The target is a helix-turn-helix domain-containing protein from Dorea.

Target sequence: MINKKAGKSCGKRKIVQISNASSELIKATIQEKHMSYRGLAKLTGMNVSVISHMCAGTQKRFNKKTIQKLESVLEISIPDISNDAEAIIKDMEEGQTI

Starting nanobody, numbered sequentially along the chain: QVQLQESGGGLVQPGGSLRLSCAASGSSFSIAEMGWYRQTPGNQRELVATIEFLDRTKYADSLKGRFTISRENAENTVYLQMNSLKPEDTAIYYCKYDNKYLKPGREVYWGQGTQVTVSS

Backbone model:
């Protein structure tokens, strides 16, 4: 009878997508703060390789909590574009030639 | 807090050139948007030029080709090169510092201004 899982499952990860401009901002901010990727990894709980792919723009989707931690550590805004179809299309066009 | 110090203004003849400088104190210069605005008596400040952290620039349409904005992150300084100056360019020129990407609290800072006078 009871219950269940009547409510939404708690703890589901939300995935956000970041733009190429955000990747460049993150990279520039790391340099401005004189941080290493390893130092940032320790502060955020991210793998160093994930930070490298994020800054290179080759990985663009991340857990929302990861991005929130990154915003807190770097003190910048990193918008989630996953719900903005125009932003996603524009970001894809700018990341692709032709 | 950020403090801005403009320099390079002065008196110049029509057709002359000036280079304005704005040195910023504080952190986050390299990811800020920097800009130059100007104001004549009785008017609101108007855009001259801006430069973003990826060095993307924007100019008032009437000034294209005569003015060039640039930045040097190692010196925390933004520049405005003004060529072919005309009497109508006479104004107080203000530096603007915009922490538009910072969280929490985007803040905008203005310099105290430097006078540019173009007279025959």
């Amino acid at each position: 009878m009871i219950n269940k899982k009547a409510g939404k499952s708690c703890g589901k990860r939300k995935i956000v997508q970041i733009s190429n401009a955000s990747s460049e901002l993150i990279k520039a901010t790391i340099q401005e703060k004189h941080m290493s990727y390893r130092g940032l990894a320790k502060l955020t709980g991210m793998n160093v390789s994930v930070i490298s792919h994020m800054c290179a723009g080759t990985q663009k989707r991340f857990n929302k909590k990861t991005i929130q931690k990154l915003e807190s550590v770097l003190e910048i805004s990193i918008p989630d574009i996953s719900n903005d179809a125009e932003a996603i299309i524009k970001d894809m066009e700018e990341g692709q030639t032709i | 807090q950020v403090q801005l110090q403009e320099s390079g203004g002065g008196l110049v003849q029509p057709g002359g050139s000036l280079r304005l400088s704005c040195a910023a104190s504080g952190s986050s210069f390299s990811i800020a948007e920097m800009g130059w605005y100007r104001q004549t008596p009785g008017n609101q400040r108007e855009l001259v030029a801006t430069i973003e952290f990826l060095d993307r620039t924007k100019y008032a349409d009437s000034l294209k080709g005569r003015f060039t904005i640039s930045r040097e992150n190692a010196e925390n300084t933004v520049y405005l090169q003004m060529n072919s100056l005309k009497p109508e360019d006479t104004a107080i020129y203000y530096c603007k510092y915009d922490n538009k990407y910072l969280k929490p609290g985007r803040e905008v800072y203005w310099g105290q201004g430097t006078q540019v006078t173009v007279s025959s």

All structures and binding effects described here are computed, not measured.

The first mutant is F53R, in the binder's CDR2, where F53 lies against the target's helical residues E24, L25 and A28. Engineered into the starting design, our initial template, the mutation is predicted to loosen binding. The mutant has no reliable pose, plausibly because a flexible, charged arginine covers leucine and alanine poorly. F53 stays.

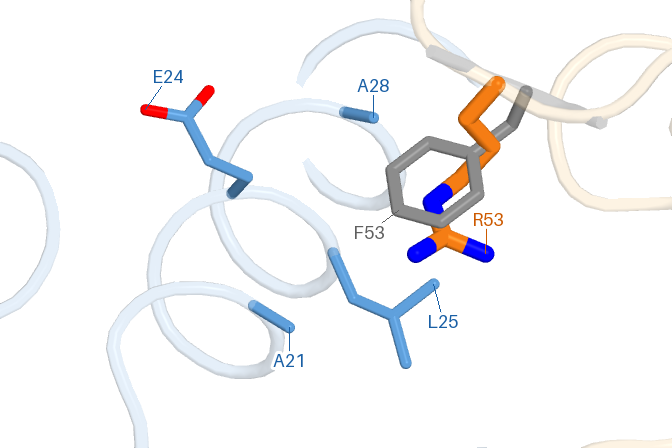
F53R laid onto the template's pose near target A21, E24, L25 and A28, with the old side chain gray, the new one orange and target residues blue. These views use one predicted model apiece and draw its polar contacts as dashes; some don't hold up in repeat predictions, and the text doesn't count them.

Y101N alters a CDR3 tyrosine that contacts target L25 and makes a backbone-to-backbone hydrogen bond with target S77. When introduced into this binder, it has essentially no predicted effect on binding. Asparagine keeps both interactions, and binder K103 gains packing against target E71. The ring seems dispensable, but the template is unchanged.

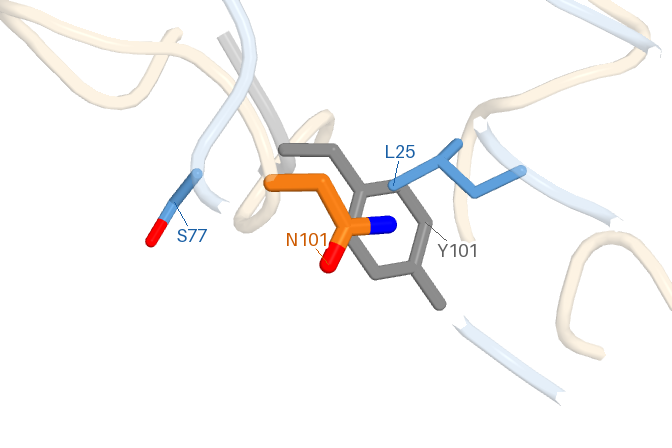
Y101N with target L25 and S77.

F53Y adds a hydroxyl to the ring that sits on target E24, L25 and A28. Checked in silico, it looks like a downgrade. No convincing pose emerges, so the site may lack room or a hydrogen-bonding partner for the hydroxyl.

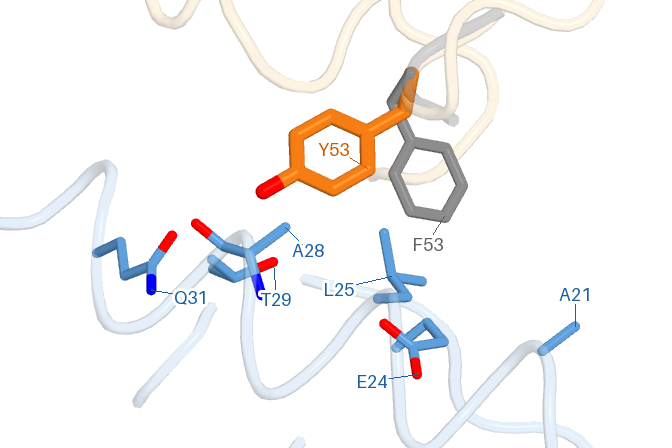
F53Y laid onto the template's pose, with target A21, E24, L25, A28, T29 and Q31.

E52N replaces a CDR2 glutamate that has no persistent contact with the target. Following this mutation, predicted binding is enhanced, and the mutant becomes the template. N52 makes no lasting contact either, although binder K103 now packs against target E71. Removing a negative charge may ease the approach to a glutamate-rich surface.

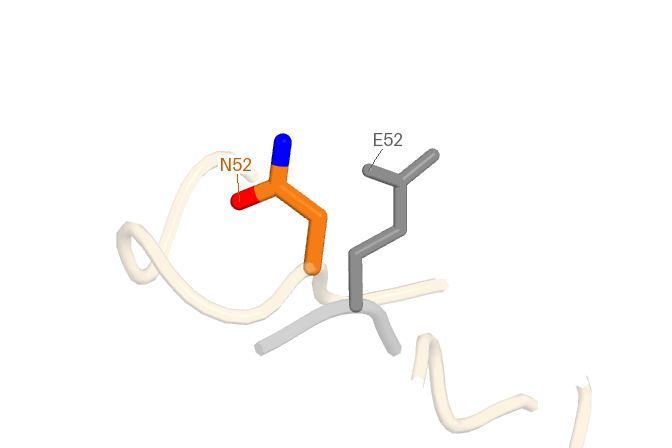
E52N, with no target residue near enough to draw.

P104S changes a CDR3 proline that also makes no regular contact with the target. It probably leaves the binder holding more tightly, by prediction, and joins E52N in the template. Serine stays clear of the target, while neighboring K103 gains packing against target E75 and loses its salt bridge to E71. Releasing proline's backbone constraint may let the loop settle differently.

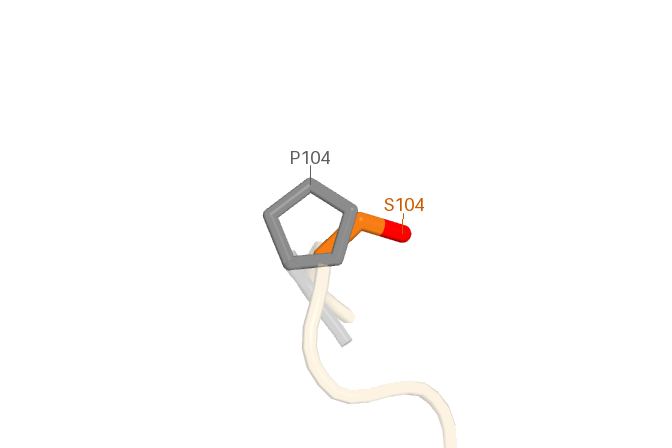
P104S, with no target residue close enough to show.

F53V puts a small, branched side chain in place of the ring covering target E24, L25 and A28. Engineered into the template, it is predicted to loosen binding greatly. The model finds no dependable pose, and valine is probably too short to span the patch.

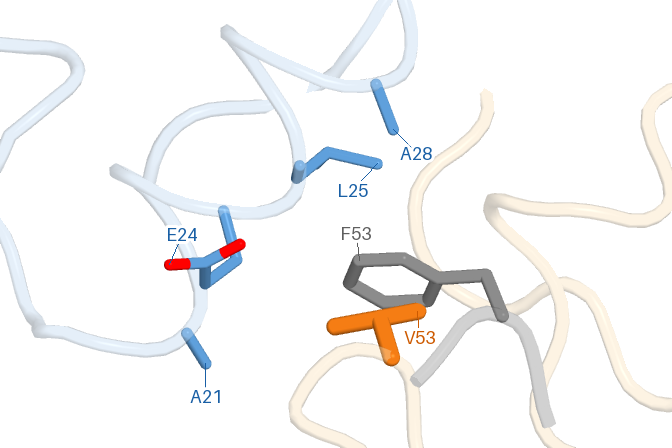
F53V with target A21, E24, L25 and A28.

F53L offers the same three target residues a longer aliphatic side chain. When introduced, it severely impairs predicted binding. The pose is again uncertain, which suggests that hydrophobicity cannot substitute for the ring's flat shape.

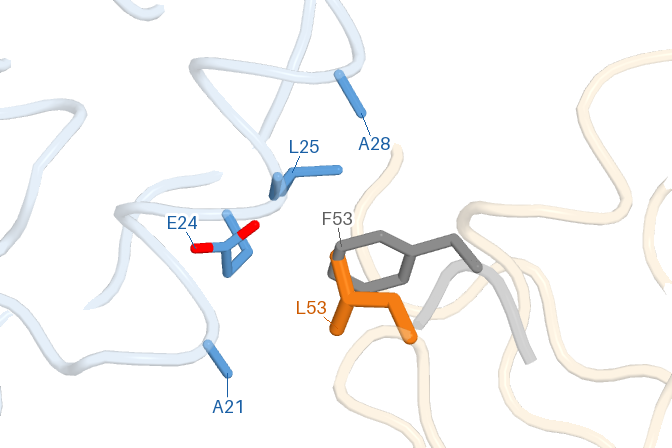
F53L beside target A21, E24, L25 and A28.

K103N changes the CDR3 lysine that rests against target E71, E75 and I76 and pairs its backbone with that of E75. In silico, it looks like a wash. Asparagine retains the backbone bond and the packing with E75 and I76, and hydrogen-bonds to the E71 backbone. The positive charge appears unnecessary, though the template keeps its lysine.

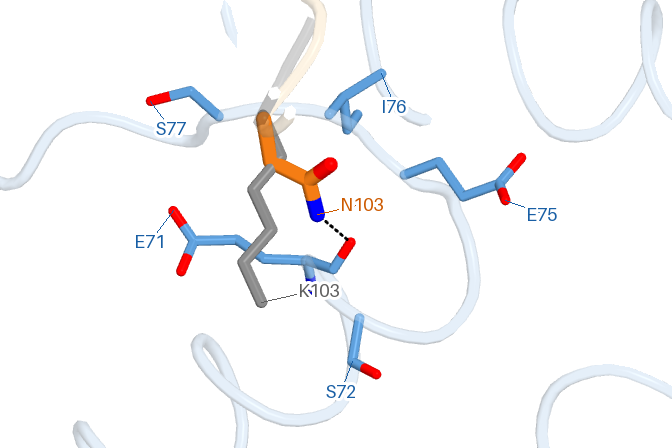
K103N with target E71, S72, E75, I76 and S77.

F53E places an acid where the phenylalanine meets target E24, L25 and A28. Following this change, predicted binding is sharply reduced. No pose can be trusted, but glutamate would presumably both lose the nonpolar packing and repel E24.

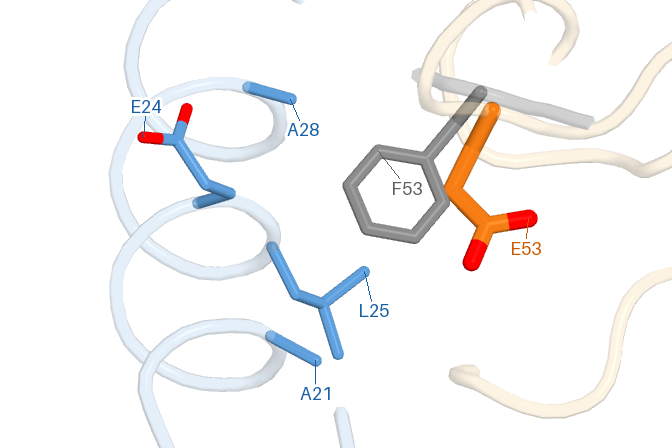
F53E laid onto the template's pose near target A21, E24, L25 and A28.

L102N replaces a CDR3 leucine that only grazes target E75, I76 and S77. The model suggests it probably leaves the binder holding less tightly. Asparagine brushes E75 alone. Leucine may matter more than its light contacts imply, perhaps by supporting the loop between the two backbone-bonded residues.

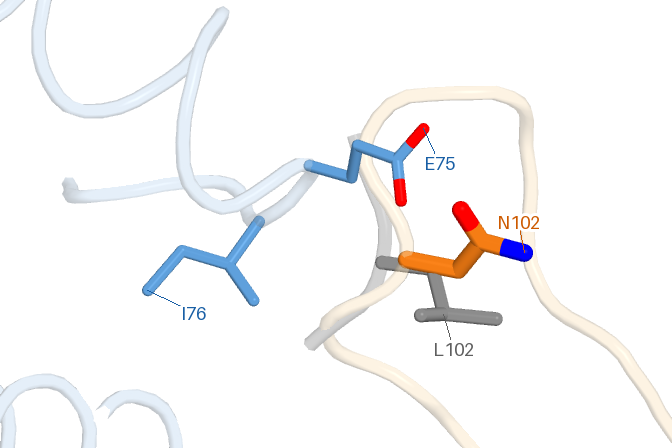
L102N with target E75 and I76.

F29I changes a CDR1 phenylalanine in marginal contact with target E32. Built into the template, the mutation loosens binding in the model. Isoleucine loses that contact, and binder S28 now lies against E32 without its backbone hydrogen bond. The ring may help hold CDR1 in shape.

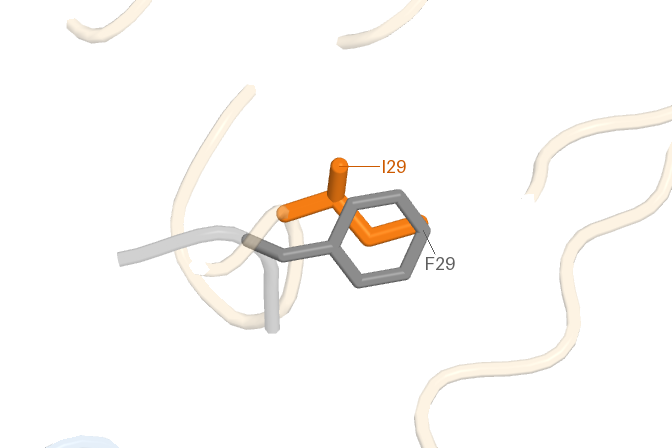
F29I, with no target residue within drawing distance.

L54G removes the CDR2 side chain that leans on target E24. When introduced into this binder, it is predicted to impair binding. Glycine has no lasting contact, and a new salt bridge from binder R56 to E24 does not compensate. Lost packing and a floppier loop next to F53 could both contribute.

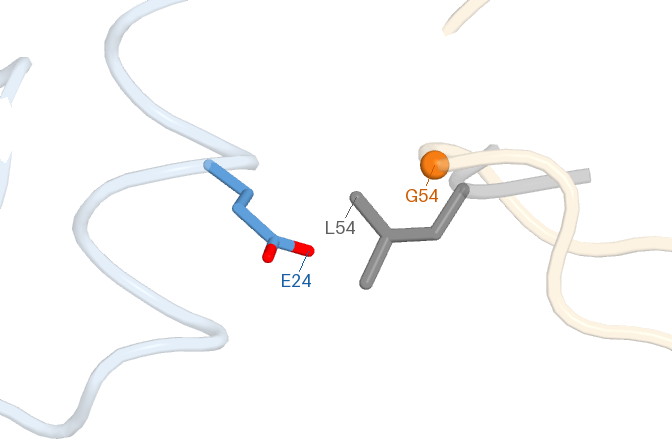
L54G with target E24.

L102T swaps the leucine skimming target E75, I76 and S77 for a short, β-branched residue. Checked computationally, it looks like a major downgrade. Threonine still brushes E75 and S77, but binder K103 loses its backbone hydrogen bond with E75. Branching close to the main chain may distort this stretch of CDR3.

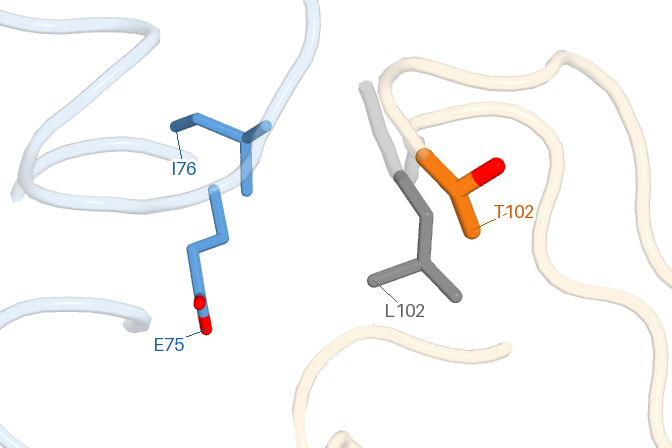
L102T beside target E75 and I76.

S27W puts a large ring on a CDR1 serine that just reaches target E32. Predicted binding is about unaltered afterward. Tryptophan settles against target T29 and K33, while binder S28 loses its backbone hydrogen bond to E32. The gain and loss may cancel, and the mutation is not carried forward.

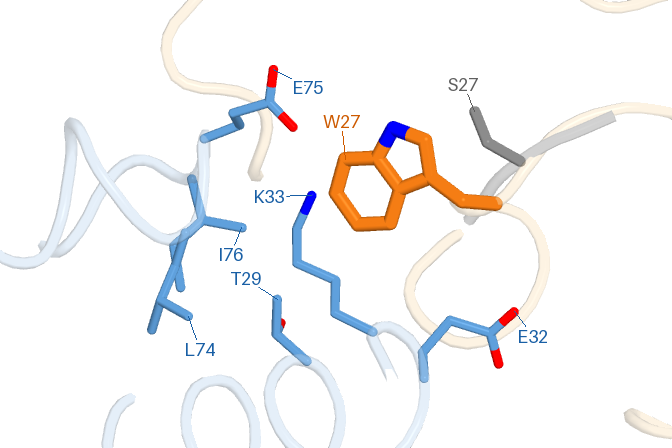
S27W with target T29, E32, K33, L74, E75 and I76.

L102K brings a positive charge to the leucine position bordering target E75, I76 and S77. It probably leaves the binder bound less tightly, according to the model. Lysine grazes the same three residues and forms no salt bridge with E75. The contacts do not explain the loss, though all three replacements are more polar than leucine.

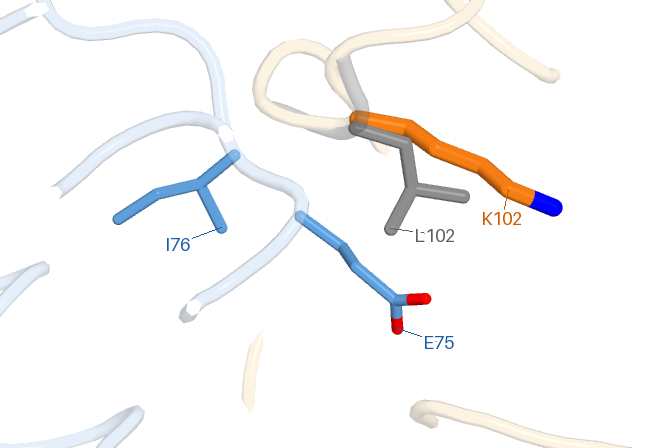
L102K with target E75 and I76.

F53H substitutes a smaller, polar ring for the one lying on target E24, L25 and A28. Engineered into the template, it is expected to loosen binding drastically. Like the other mutants at this position, it has no well-defined pose. The site seems to need phenylalanine's size, flatness and nonpolar character together.

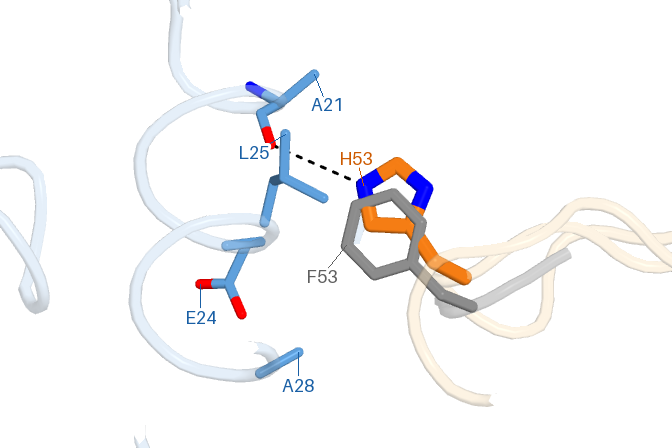
F53H with target A21, E24, L25 and A28.

I31T changes a CDR1 isoleucine that contacts target L25 and A28. When introduced, it impairs modelled binding. Threonine keeps L25 but loses A28, and binder S30 gains a backbone hydrogen bond to target E32. A smaller, more polar residue probably covers this hydrophobic patch less well.

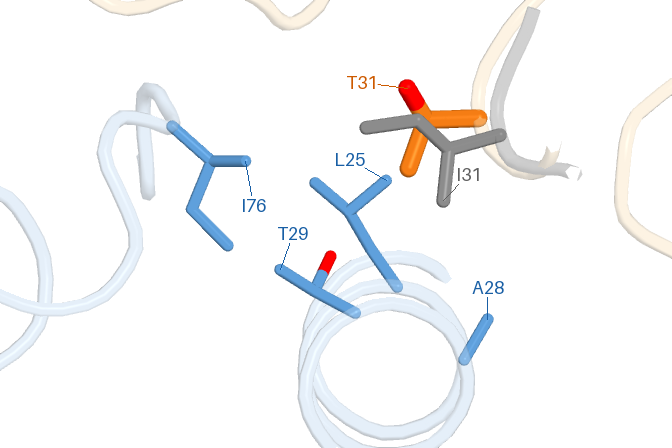
I31T with target L25, A28, T29 and I76.

Y101T replaces the tyrosine that touches target L25 and pairs with the backbone of target S77. In silico, it looks like a severe downgrade. Both interactions survive, and binder R56 even gains a salt bridge to target E94, so the contacts offer no explanation. Since asparagine is tolerated, β-branching is a likelier cause than loss of the ring.

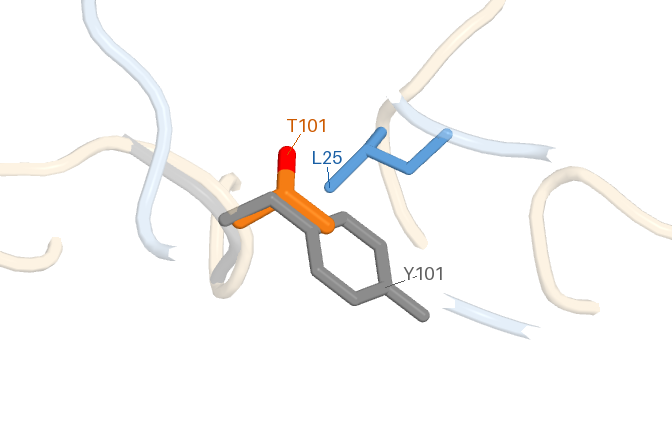
Y101T with target L25.

E33N neutralizes a CDR1 glutamate that has no consistent contact with the target. Following this mutation, predicted binding is greatly enhanced, and the mutant becomes the template. The pose shifts, and N33 lightly touches G95, Q96 and T97 in the target's C-terminal tail. Binder Y37, in the framework, now packs against target I98 and hydrogen-bonds to its backbone. Binder S30 gains a backbone bond to target E32, while I31 loses target A28. The glutamate may have been repelling the acidic stretch around target D91, E93 and E94, keeping the tail away.

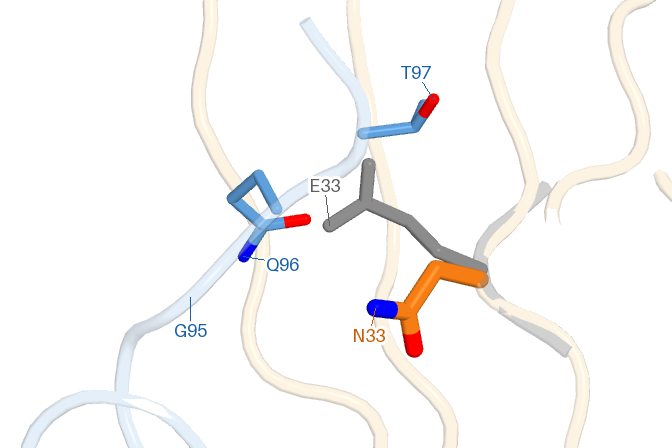
E33N, with the previous binder laid onto the mutant's pose, near target G95, Q96 and T97.

The best design combines E52N, P104S and E33N and is predicted to bind far better than the starting nanobody, with a confidently modelled interface.

Final sequence: QVQLQESGGGLVQPGGSLRLSCAASGSSFSIANMGWYRQTPGNQRELVATINFLDRTKYADSLKGRFTISRENAENTVYLQMNSLKPEDTAIYYCKYDNKYLKSGREVYWGQGTQVTVSS

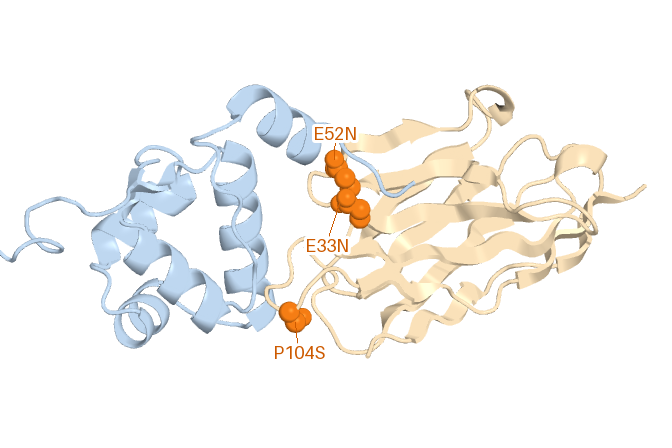
The final complex, with the target pale blue, the binder pale orange and the side chains that differ from the start as orange spheres.

For this target, the predictions favor nonpolar cover around L25. Binder F53, which finally contacts target A21, E24, L25 and M92, tolerates none of the replacements tried, and hydrophobic I31 and L54 are preferred beside it. Phenylalanine is also favored at binder position 29, whose backbone joins S30 in hydrogen-bonding to target E32.

In CDR3, the predictions favor preserving the backbone bonds from binder 101 to target S77 and from binder 103 to target E75. Either position accepts asparagine on its own, while 102 does best as leucine and 104 does better as serine than proline. Threonine is best avoided at 101 and 102.

The predictions also favor neutral asparagine over glutamate at binder 33 and 52, near the target's acidic C-terminal region. In the final model, N52 hydrogen-bonds to target E93, G95 and Q96. Binder T50, I51 and R56 also bond to target Q96, binder K96 and D98 to target T97, and binder Y37 and K96 to target I98, while K100 forms a salt bridge with target D91. These supporting residues are untested individually, but the modelled tail favors hydrogen-bonding partners, with acids kept away from positions 33 and 52.